Client: How does a nanobody grip a patch that mixes acidic side chains and exposed backbone with a few nonpolar surfaces? My target is the tyrosine recombinase XerC from Bacteroidota.

Target sequence: MALKGQKTKSDYMEWDTMQTLILKLERDGEYKFAALIASGCFLGLRISDLLQLKWSDLIGQTSLTVKEKKTKKDRTLTINPQLVEIMERIYSVLEPNPEELIFVNRFGTKPISVQYVNSKLKELFTQYNIKGQYSSHFMRKTLGRRVWAMNEYSEQALIMLSYLFGHSSIQTTKTYLGIREQEISNLYLSV

Starting nanobody: EVQLVESGGGLVQPGRSLTLSCAASGSVGDGYFVGWYRQAPGKQRELVAAIYRTRTWYADSVKGRFTISRDNAKNSIYLQMNSLRPEDTALYYCARRDEGRRDFDYWGQGTQVTVSS

A model of the two together, with the target as the first chain:
Amino acid sequence: MALKGQKTKSDYMEWDTMQTLILKLERDGEYKFAALIASGCFLGLRISDLLQLKWSDLIGQTSLTVKEKKTKKDRTLTINPQLVEIMERIYSVLEPNPEELIFVNRFGTKPISVQYVNSKLKELFTQYNIKGQYSSHFMRKTLGRRVWAMNEYSEQALIMLSYLFGHSSIQTTKTYLGIREQEISNLYLSV
Amino acid sequence: EVQLVESGGGLVQPGRSLTLSCAASGSVGDGYFVGWYRQAPGKQRELVAAIYRTRTWYADSVKGRFTISRDNAKNSIYLQMNSLRPEDTALYYCARRDEGRRDFDYWGQGTQVTVSS
């Protein structure tokens, strides 16, 4: 899908590109944004809930239950061992208060804003030559596209993703992940 | 249900040492995040030390003076407090958080530490 990966309409990152970006961010001392992209892509939380996480929510944990701000529903997440490894590396460098927010302003008092996240991500993606236009939603979409791919692009995987994302229908999930546009494009190409 | 009982507090002169103990009715092993909090009169409760697996953390105000440790065989958590200062005066609480929880679920009733001449 090289032609589609080069278009500005992509709103998810290829999994290997995301993993490479995290390593580069760690190498260059961008620990907070390495943690943001890693936790966002592995957990699939909405940005507003992601920004509320404390270090102790992830360090030494195999699961986490959060109450989502938008839906007011409890959601239990499994913390992938790969995410644990990334977060443990960053934690050992930063040595933060474990009860402090991970994504905190420079004063340590409030989470960073979504606007700041968007601005910083745009800056970093230019710096690291990451093509495409991405919003703070790209992390959830990256997880969704990865899960779908790892389950052979099945409709059953999309049903499970609709539950994961709290969508009312599989069609909402298809629209969210850009799958509908891809399906229509494939129809034109199949002739 | 886990019960936590702190002990070892008391009145002590500045510069002296105390060891706080927290006896748990259940496990405080490697899978649990455990910590010591303190609350001085008129102030908010603050985390002073925490231990999880092999990692420890200390607040800046106590780093180098306080040491947290765990004895899994005795289901106990300890806080060694050296070079005590009047500003360390507070009610000290032991707390445990279960895996997958966002907040500490189990708290002791606290043990008073008073540092004065």

Consultant: Polar groups that lose water need new partners, while nonpolar surfaces need a close fit. Every structure and binding effect here is computed rather than measured. Numbering runs sequentially along each chain, not by an antibody scheme, and all mutations are in the binder.

Client: Round one changes glycine 100 to histidine and phenylalanine 104 to asparagine, both in CDR3. The glycine's backbone hydrogen-bonds to target Gln61 and Thr65, and the phenylalanine rests against target Glu99. Would you call the result a stronger or weaker binder?

Consultant: Weaker, by prediction, with no reliable bound structure. Either mutation could be responsible. The starting design remains the parent sequence, which only an improvement replaces.

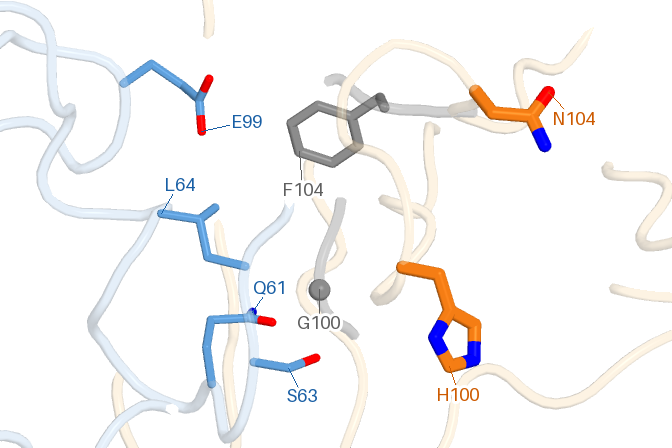
Glycine 100 to histidine and phenylalanine 104 to asparagine, overlaid on the parent pose near target Gln61, Ser63, Leu64 and Glu99, with old side chains gray, new ones orange and target residues blue. In every panel, a dashed line is a polar contact in that particular model; the text follows the consensus of the predictions, so the two can differ.

Client: With glycine 100 to arginine alone, at that same backbone contact, is binding tightened or loosened?

Consultant: Loosened, by the look of the model, which cannot place the binder with confidence. A side chain may obstruct the close approach to the target strand carrying Thr65.

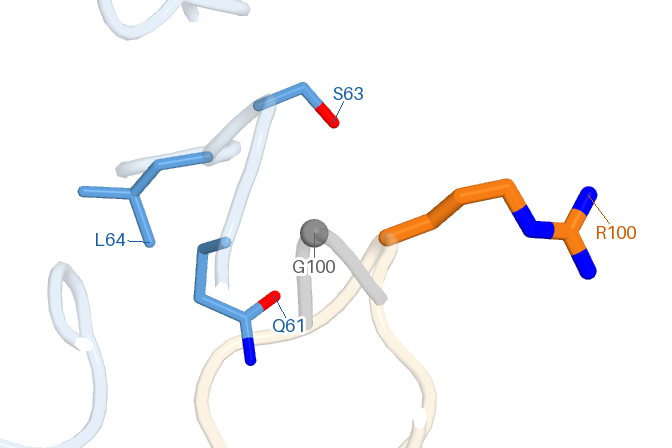
Glycine 100 to arginine, overlaid on the parent pose near target Gln61, Ser63 and Leu64.

Client: In CDR2, Arg53 grazes target Gly60, while Trp57 covers target Pro96, Asn97 and Pro98 and hydrogen-bonds to the Pro96 backbone. True or false: arginine 53 to threonine with tryptophan 57 to leucine strengthens binding.

Consultant: False; predicted binding gets weaker, and the new contacts are uncertain. Prolines pack well against broad aromatic rings, so losing tryptophan is a plausible cause, though it isn't isolated.

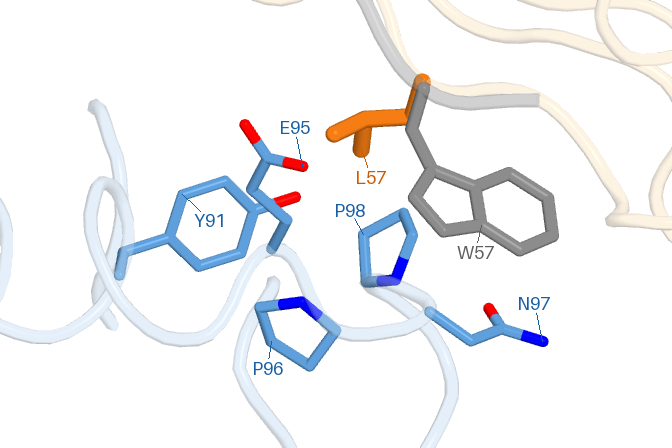
Tryptophan 57 to leucine, overlaid on the parent pose near target Pro96, Asn97 and Pro98.

Client: Binder Arg102 in CDR3 forms a salt bridge with target Asp57, hydrogen-bonds to target Gln52 and Lys54, and lies against target Leu64 and Val66. Is binding impaired by arginine 102 to serine with arginine 53 to glutamine?

Consultant: Yes, impaired in the prediction, with no dependable pose. Serine is probably too short to span those partners, although the glutamine may contribute.

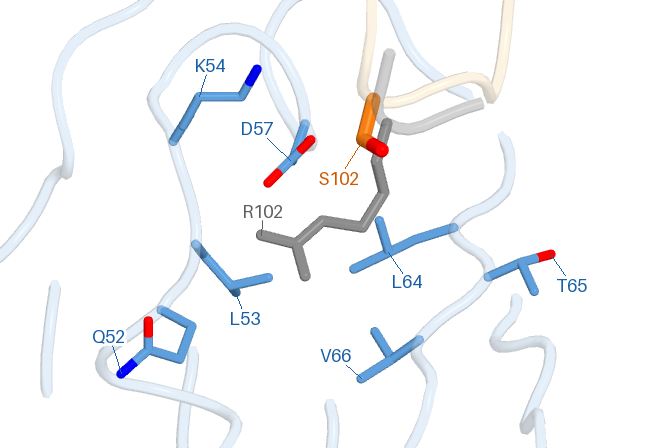
Arginine 102 to serine, with target Gln52, Lys54, Asp57, Leu64 and Val66.

Client: If only arginine 102 to phenylalanine were made, replacing that salt-bridging residue, would the binder be stronger or weaker?

Consultant: Predicted weaker, and its placement is unresolved. Bulk alone seems insufficient: like serine, phenylalanine offers target Asp57 no positive charge.

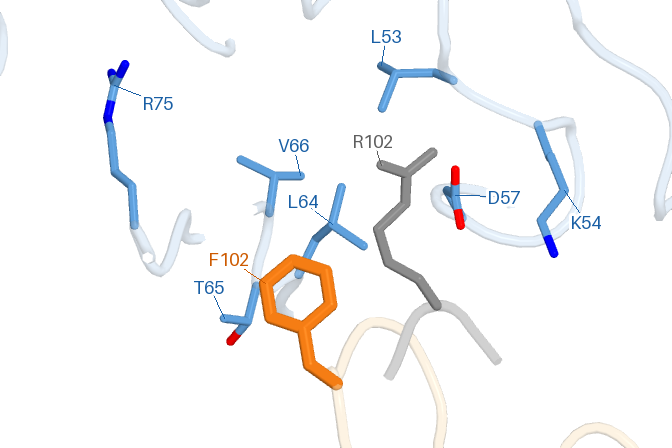
Arginine 102 to phenylalanine, overlaid on the parent pose near target Asp57, Leu64, Val66 and Arg75.

Client: Next, aspartate 98 to serine accompanies glycine 100 to arginine. The aspartate only brushes target Gln61, to which the glycine hydrogen-bonds. Is binding tightened or loosened?

Consultant: Loosened, as modelled, without a trustworthy pose. This arginine is unfavorable alone, and the serine evidently fails to rescue it.

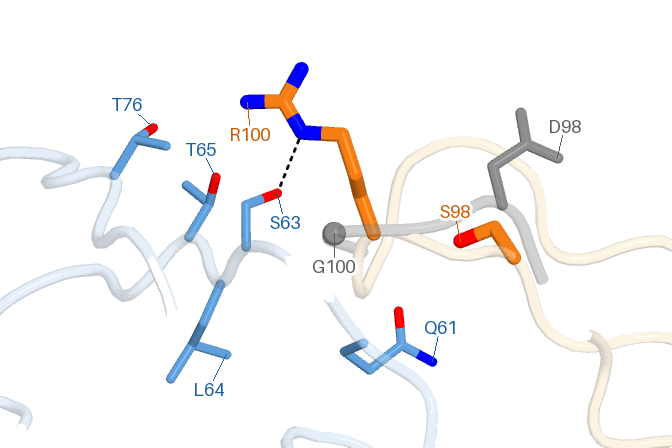
Glycine 100 to arginine and aspartate 98 to serine, with target Gln61, Ser63, Leu64 and Thr65.

Client: Binder Arg97 in CDR3 presses against target Ser56 and hydrogen-bonds to its side chain and backbone. It also pairs with target Glu99, close to the target's positive Lys54. True or false: arginine 97 to lysine strengthens binding.

Consultant: True, predicted binding improves. Lysine keeps the salt bridge and the bond to the serine side chain, and the like charge is still nearby. Its smaller head may fit more easily, but the contacts don't explain the gain. Lys97 joins the parent sequence.

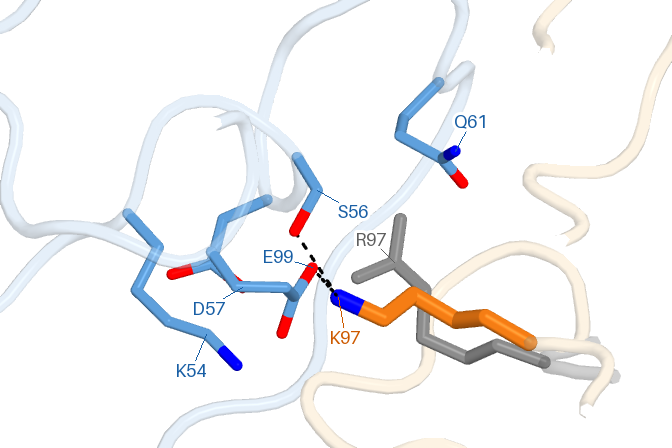
Arginine 97 to lysine, with target Lys54, Ser56, Asp57 and Glu99.

Client: On that new parent, is binding impaired by glycine 100 to glutamate, where the backbone meets target Gln61 and Thr65?

Consultant: Yes, severely, the prediction says, and no convincing complex emerges. Since both charges fare poorly, the position probably needs glycine's small size or backbone freedom.

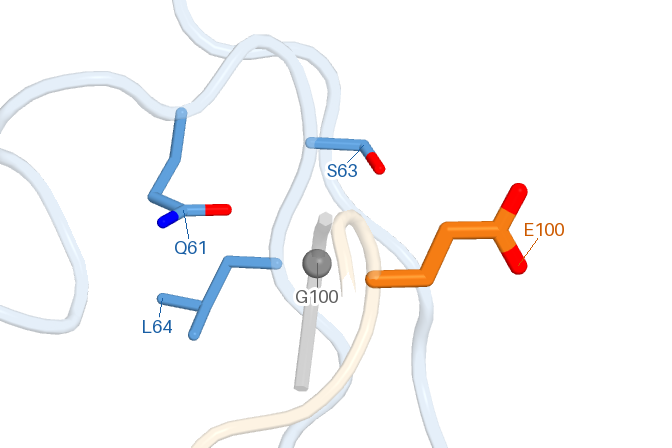
Glycine 100 to glutamate, with target Gln61, Ser63 and Leu64.

Client: Binder Phe33 in CDR1 sits against target Ser56 and Pro98, while binder Asp98 now has no consistent partner. Would phenylalanine 33 to leucine with aspartate 98 to glycine make a stronger or weaker binder?

Consultant: Stronger, by prediction, so both enter the parent sequence. Leucine keeps the same partners, and the glycine backbone hydrogen-bonds to target Gln61. CDR2 adjusts too: Ala50 meets target Pro98, Tyr52 trades a hydrogen bond to target Gly60 for one to target Glu88, and Arg55 loses its salt bridge to that glutamate. A smaller side chain and a more flexible loop may let the binder settle differently, though neither mutation can take sole credit.

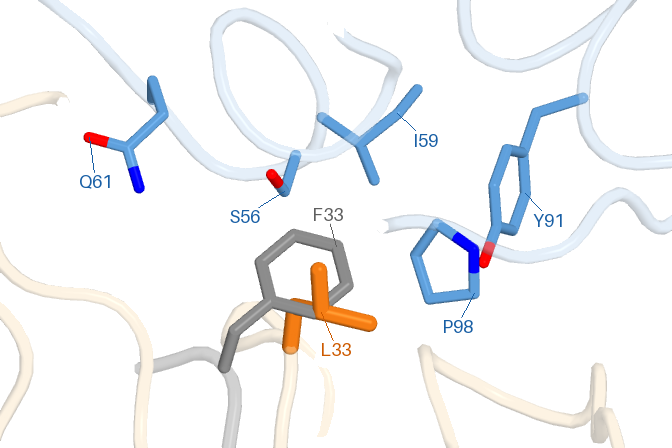
Phenylalanine 33 to leucine, with target Ser56, Ile59, Tyr91 and Pro98.

Client: Binder Arg53 now forms a salt bridge with target Glu88, and Lys97 leans on target Ser56. With arginine 53 to leucine and lysine 97 to arginine, is binding tightened or loosened?

Consultant: Greatly loosened, by the look of the prediction, with no reliable pose. Leucine cannot pair with an acid, and the arginine reverses an earlier gain, so both may cost something.

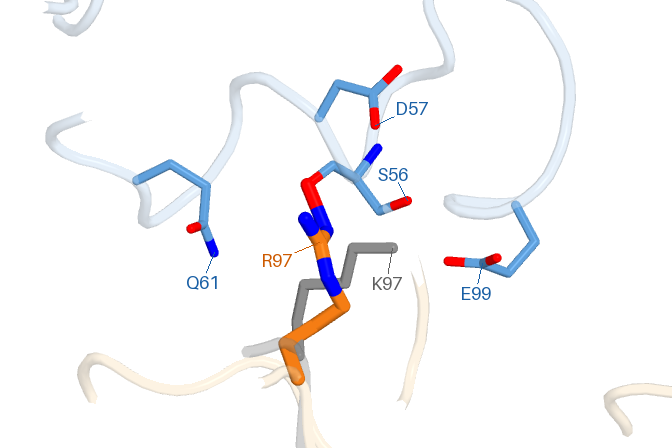
Lysine 97 to arginine, with target Ser56, Asp57, Gln61 and Glu99.

Client: In CDR1, Gly31 skims target Gly60, and Leu33 contacts target Ser56 and Pro98. True or false: glycine 31 to tyrosine with leucine 33 to isoleucine strengthens binding.

Consultant: False; computed binding is essentially unchanged. Tyrosine hardly engages the target. Isoleucine adds contact with target Ile59, but binder Arg102 loses its hold on target Gln52 and Asp57, perhaps cancelling any benefit. The parent sequence stays.

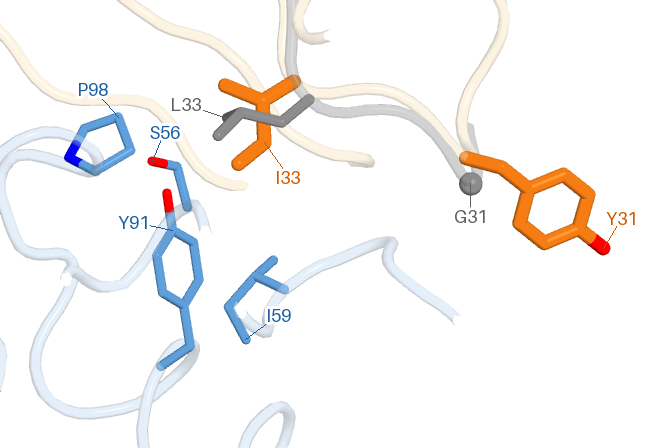
Leucine 33 to isoleucine and glycine 31 to tyrosine, with target Ser56, Ile59, Tyr91 and Pro98.

Client: Binder Arg55 lies along target Ser92 and Glu95, while Asp103 in CDR3 has no lasting contact. Is binding impaired by arginine 55 to lysine with aspartate 103 to glycine?

Consultant: Not at all; it's predicted to be enhanced, and both mutations carry forward. Lysine keeps that packing and adds a salt bridge to target Glu95, while glycine lightly touches target Glu99. The binder's own Glu99 gains a hydrogen bond to the target's Ser63 backbone. The new charge pair could help, as could removing an acid near an acidic surface; this round doesn't separate them.

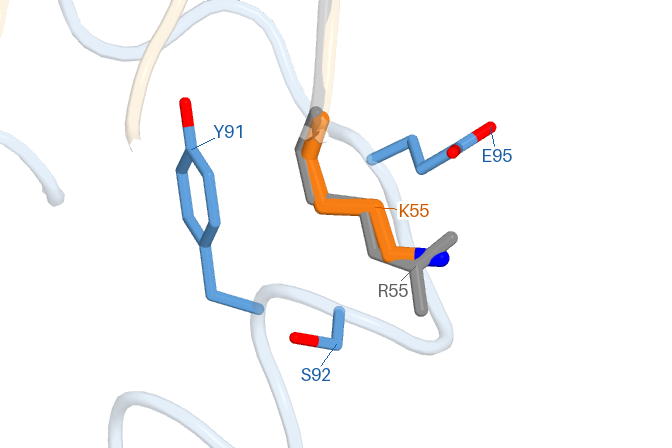
Arginine 55 to lysine, with target Tyr91, Ser92 and Glu95.

Client: In this parent, Tyr52 nestles among target Ile59, Gly60, Glu88 and Tyr91, hydrogen-bonding to both Gly60 and Glu88. Binder Arg53 pairs with the same glutamate. Would tyrosine 52 to threonine with arginine 53 to alanine give a stronger or weaker binder?

Consultant: Far weaker, as computed. Threonine scarcely reaches target Ile59, and alanine finds no stable partner. Binder Leu33 and Ala50 also lose their packing against target Pro98, as does binder Lys55 against target Glu95. The two long side chains together seem to brace the surrounding interface.

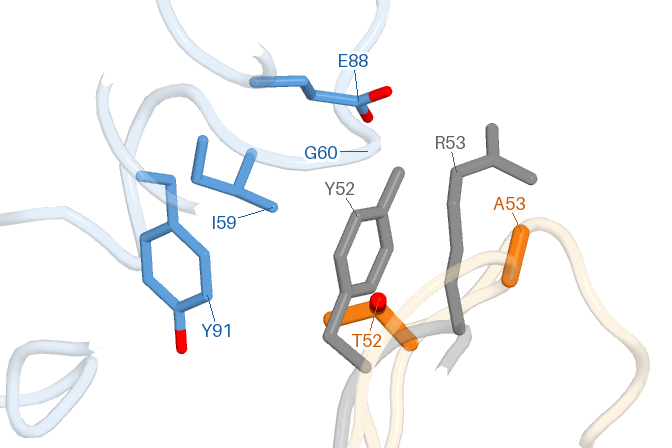
Tyrosine 52 to threonine and arginine 53 to alanine, with target Ile59, Gly60, Glu88 and Tyr91.

Client: With just tyrosine 52 to glycine, taking the ring from those same neighbors, is binding tightened or loosened?

Consultant: Sharply loosened in the model, which finds no secure placement. Binder Arg53 is retained here, so the tyrosine appears important in itself, probably for combining nonpolar packing with hydrogen bonding.

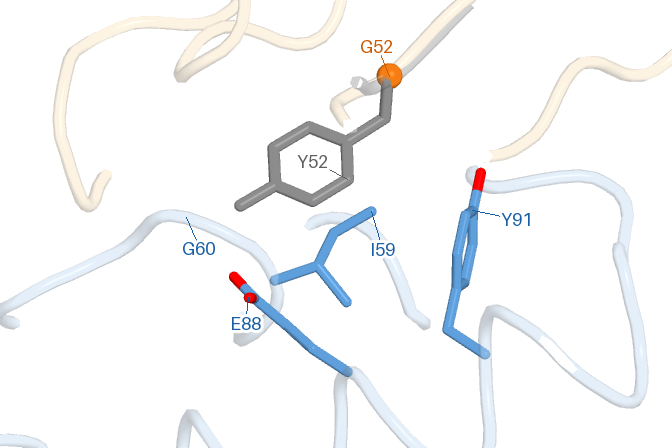
Tyrosine 52 to glycine, overlaid on the parent pose near target Ile59, Gly60, Glu88 and Tyr91.

Client: Binder Lys97 contacts target Ser56 and Gln61, and binder Glu99 hydrogen-bonds to target Thr62 and Ser63. True or false: lysine 97 to arginine with glutamate 99 to arginine strengthens binding.

Consultant: False; binding is expected to weaken. Arg97 bonds to the target's Ser56 backbone and forms a salt bridge with target Asp57. Arg99 bonds to the backbone of target Gly60 instead of the glutamate's partners, and binder Gly100 loses its backbone bond to target Thr65. Disturbing that strand pairing may outweigh the new bridge, though either mutation could contribute.

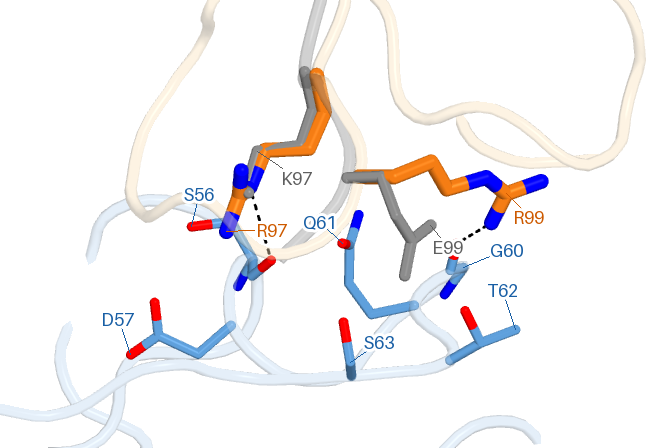
Glutamate 99 to arginine and lysine 97 to arginine, with target Ser56, Asp57, Gly60, Thr62 and Ser63.

Client: Which design ranks highest overall?

Consultant: The parent sequence from round twelve, carrying Leu33, Lys55, Lys97, Gly98 and Gly103. It is predicted to bind far better than the start, with a confidently modelled interface.

Final sequence: EVQLVESGGGLVQPGRSLTLSCAASGSVGDGYLVGWYRQAPGKQRELVAAIYRTKTWYADSVKGRFTISRDNAKNSIYLQMNSLRPEDTALYYCARKGEGRRGFDYWGQGTQVTVSS

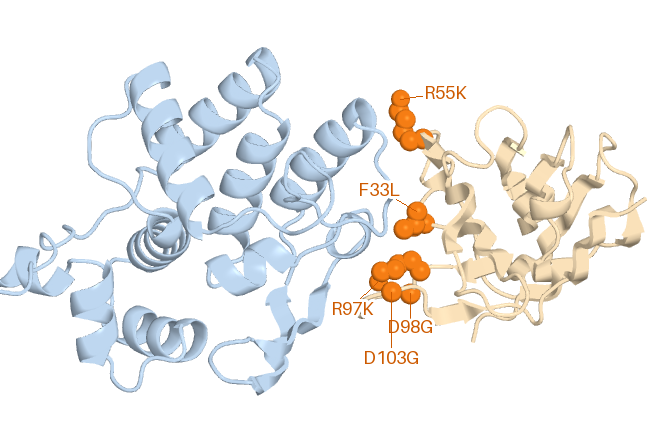
The final complex, with the target pale blue, the binder pale orange and side chains that differ from the start as orange spheres.

Client: What does this target want from a binder?

Consultant: The predictions favor a CDR3 that lies close to the target's backbone from Gln61 to Thr65, with Gly100 pairing to the strand, binder Glu99 accepting hydrogen bonds, and Arg102 reaching target Asp57. They prefer lysine to arginine at binder position 97. In CDR2 they favor Tyr52 for both packing and hydrogen bonds.

Paired mutations give less direct support to binder Glu99, the glycines at 98 and 103, and positive side chains at 53 and 55 facing target Glu88 and Glu95. The same caution applies to binder Leu33 and Trp57, which provide nonpolar cover for target Pro98.

The predictions argue against adding a large side chain at binder position 100, shrinking Tyr52, or removing the charge at 102. Despite the site's acids, positive charge seems useful only where it reaches a partner without disturbing the backbone hydrogen bonds.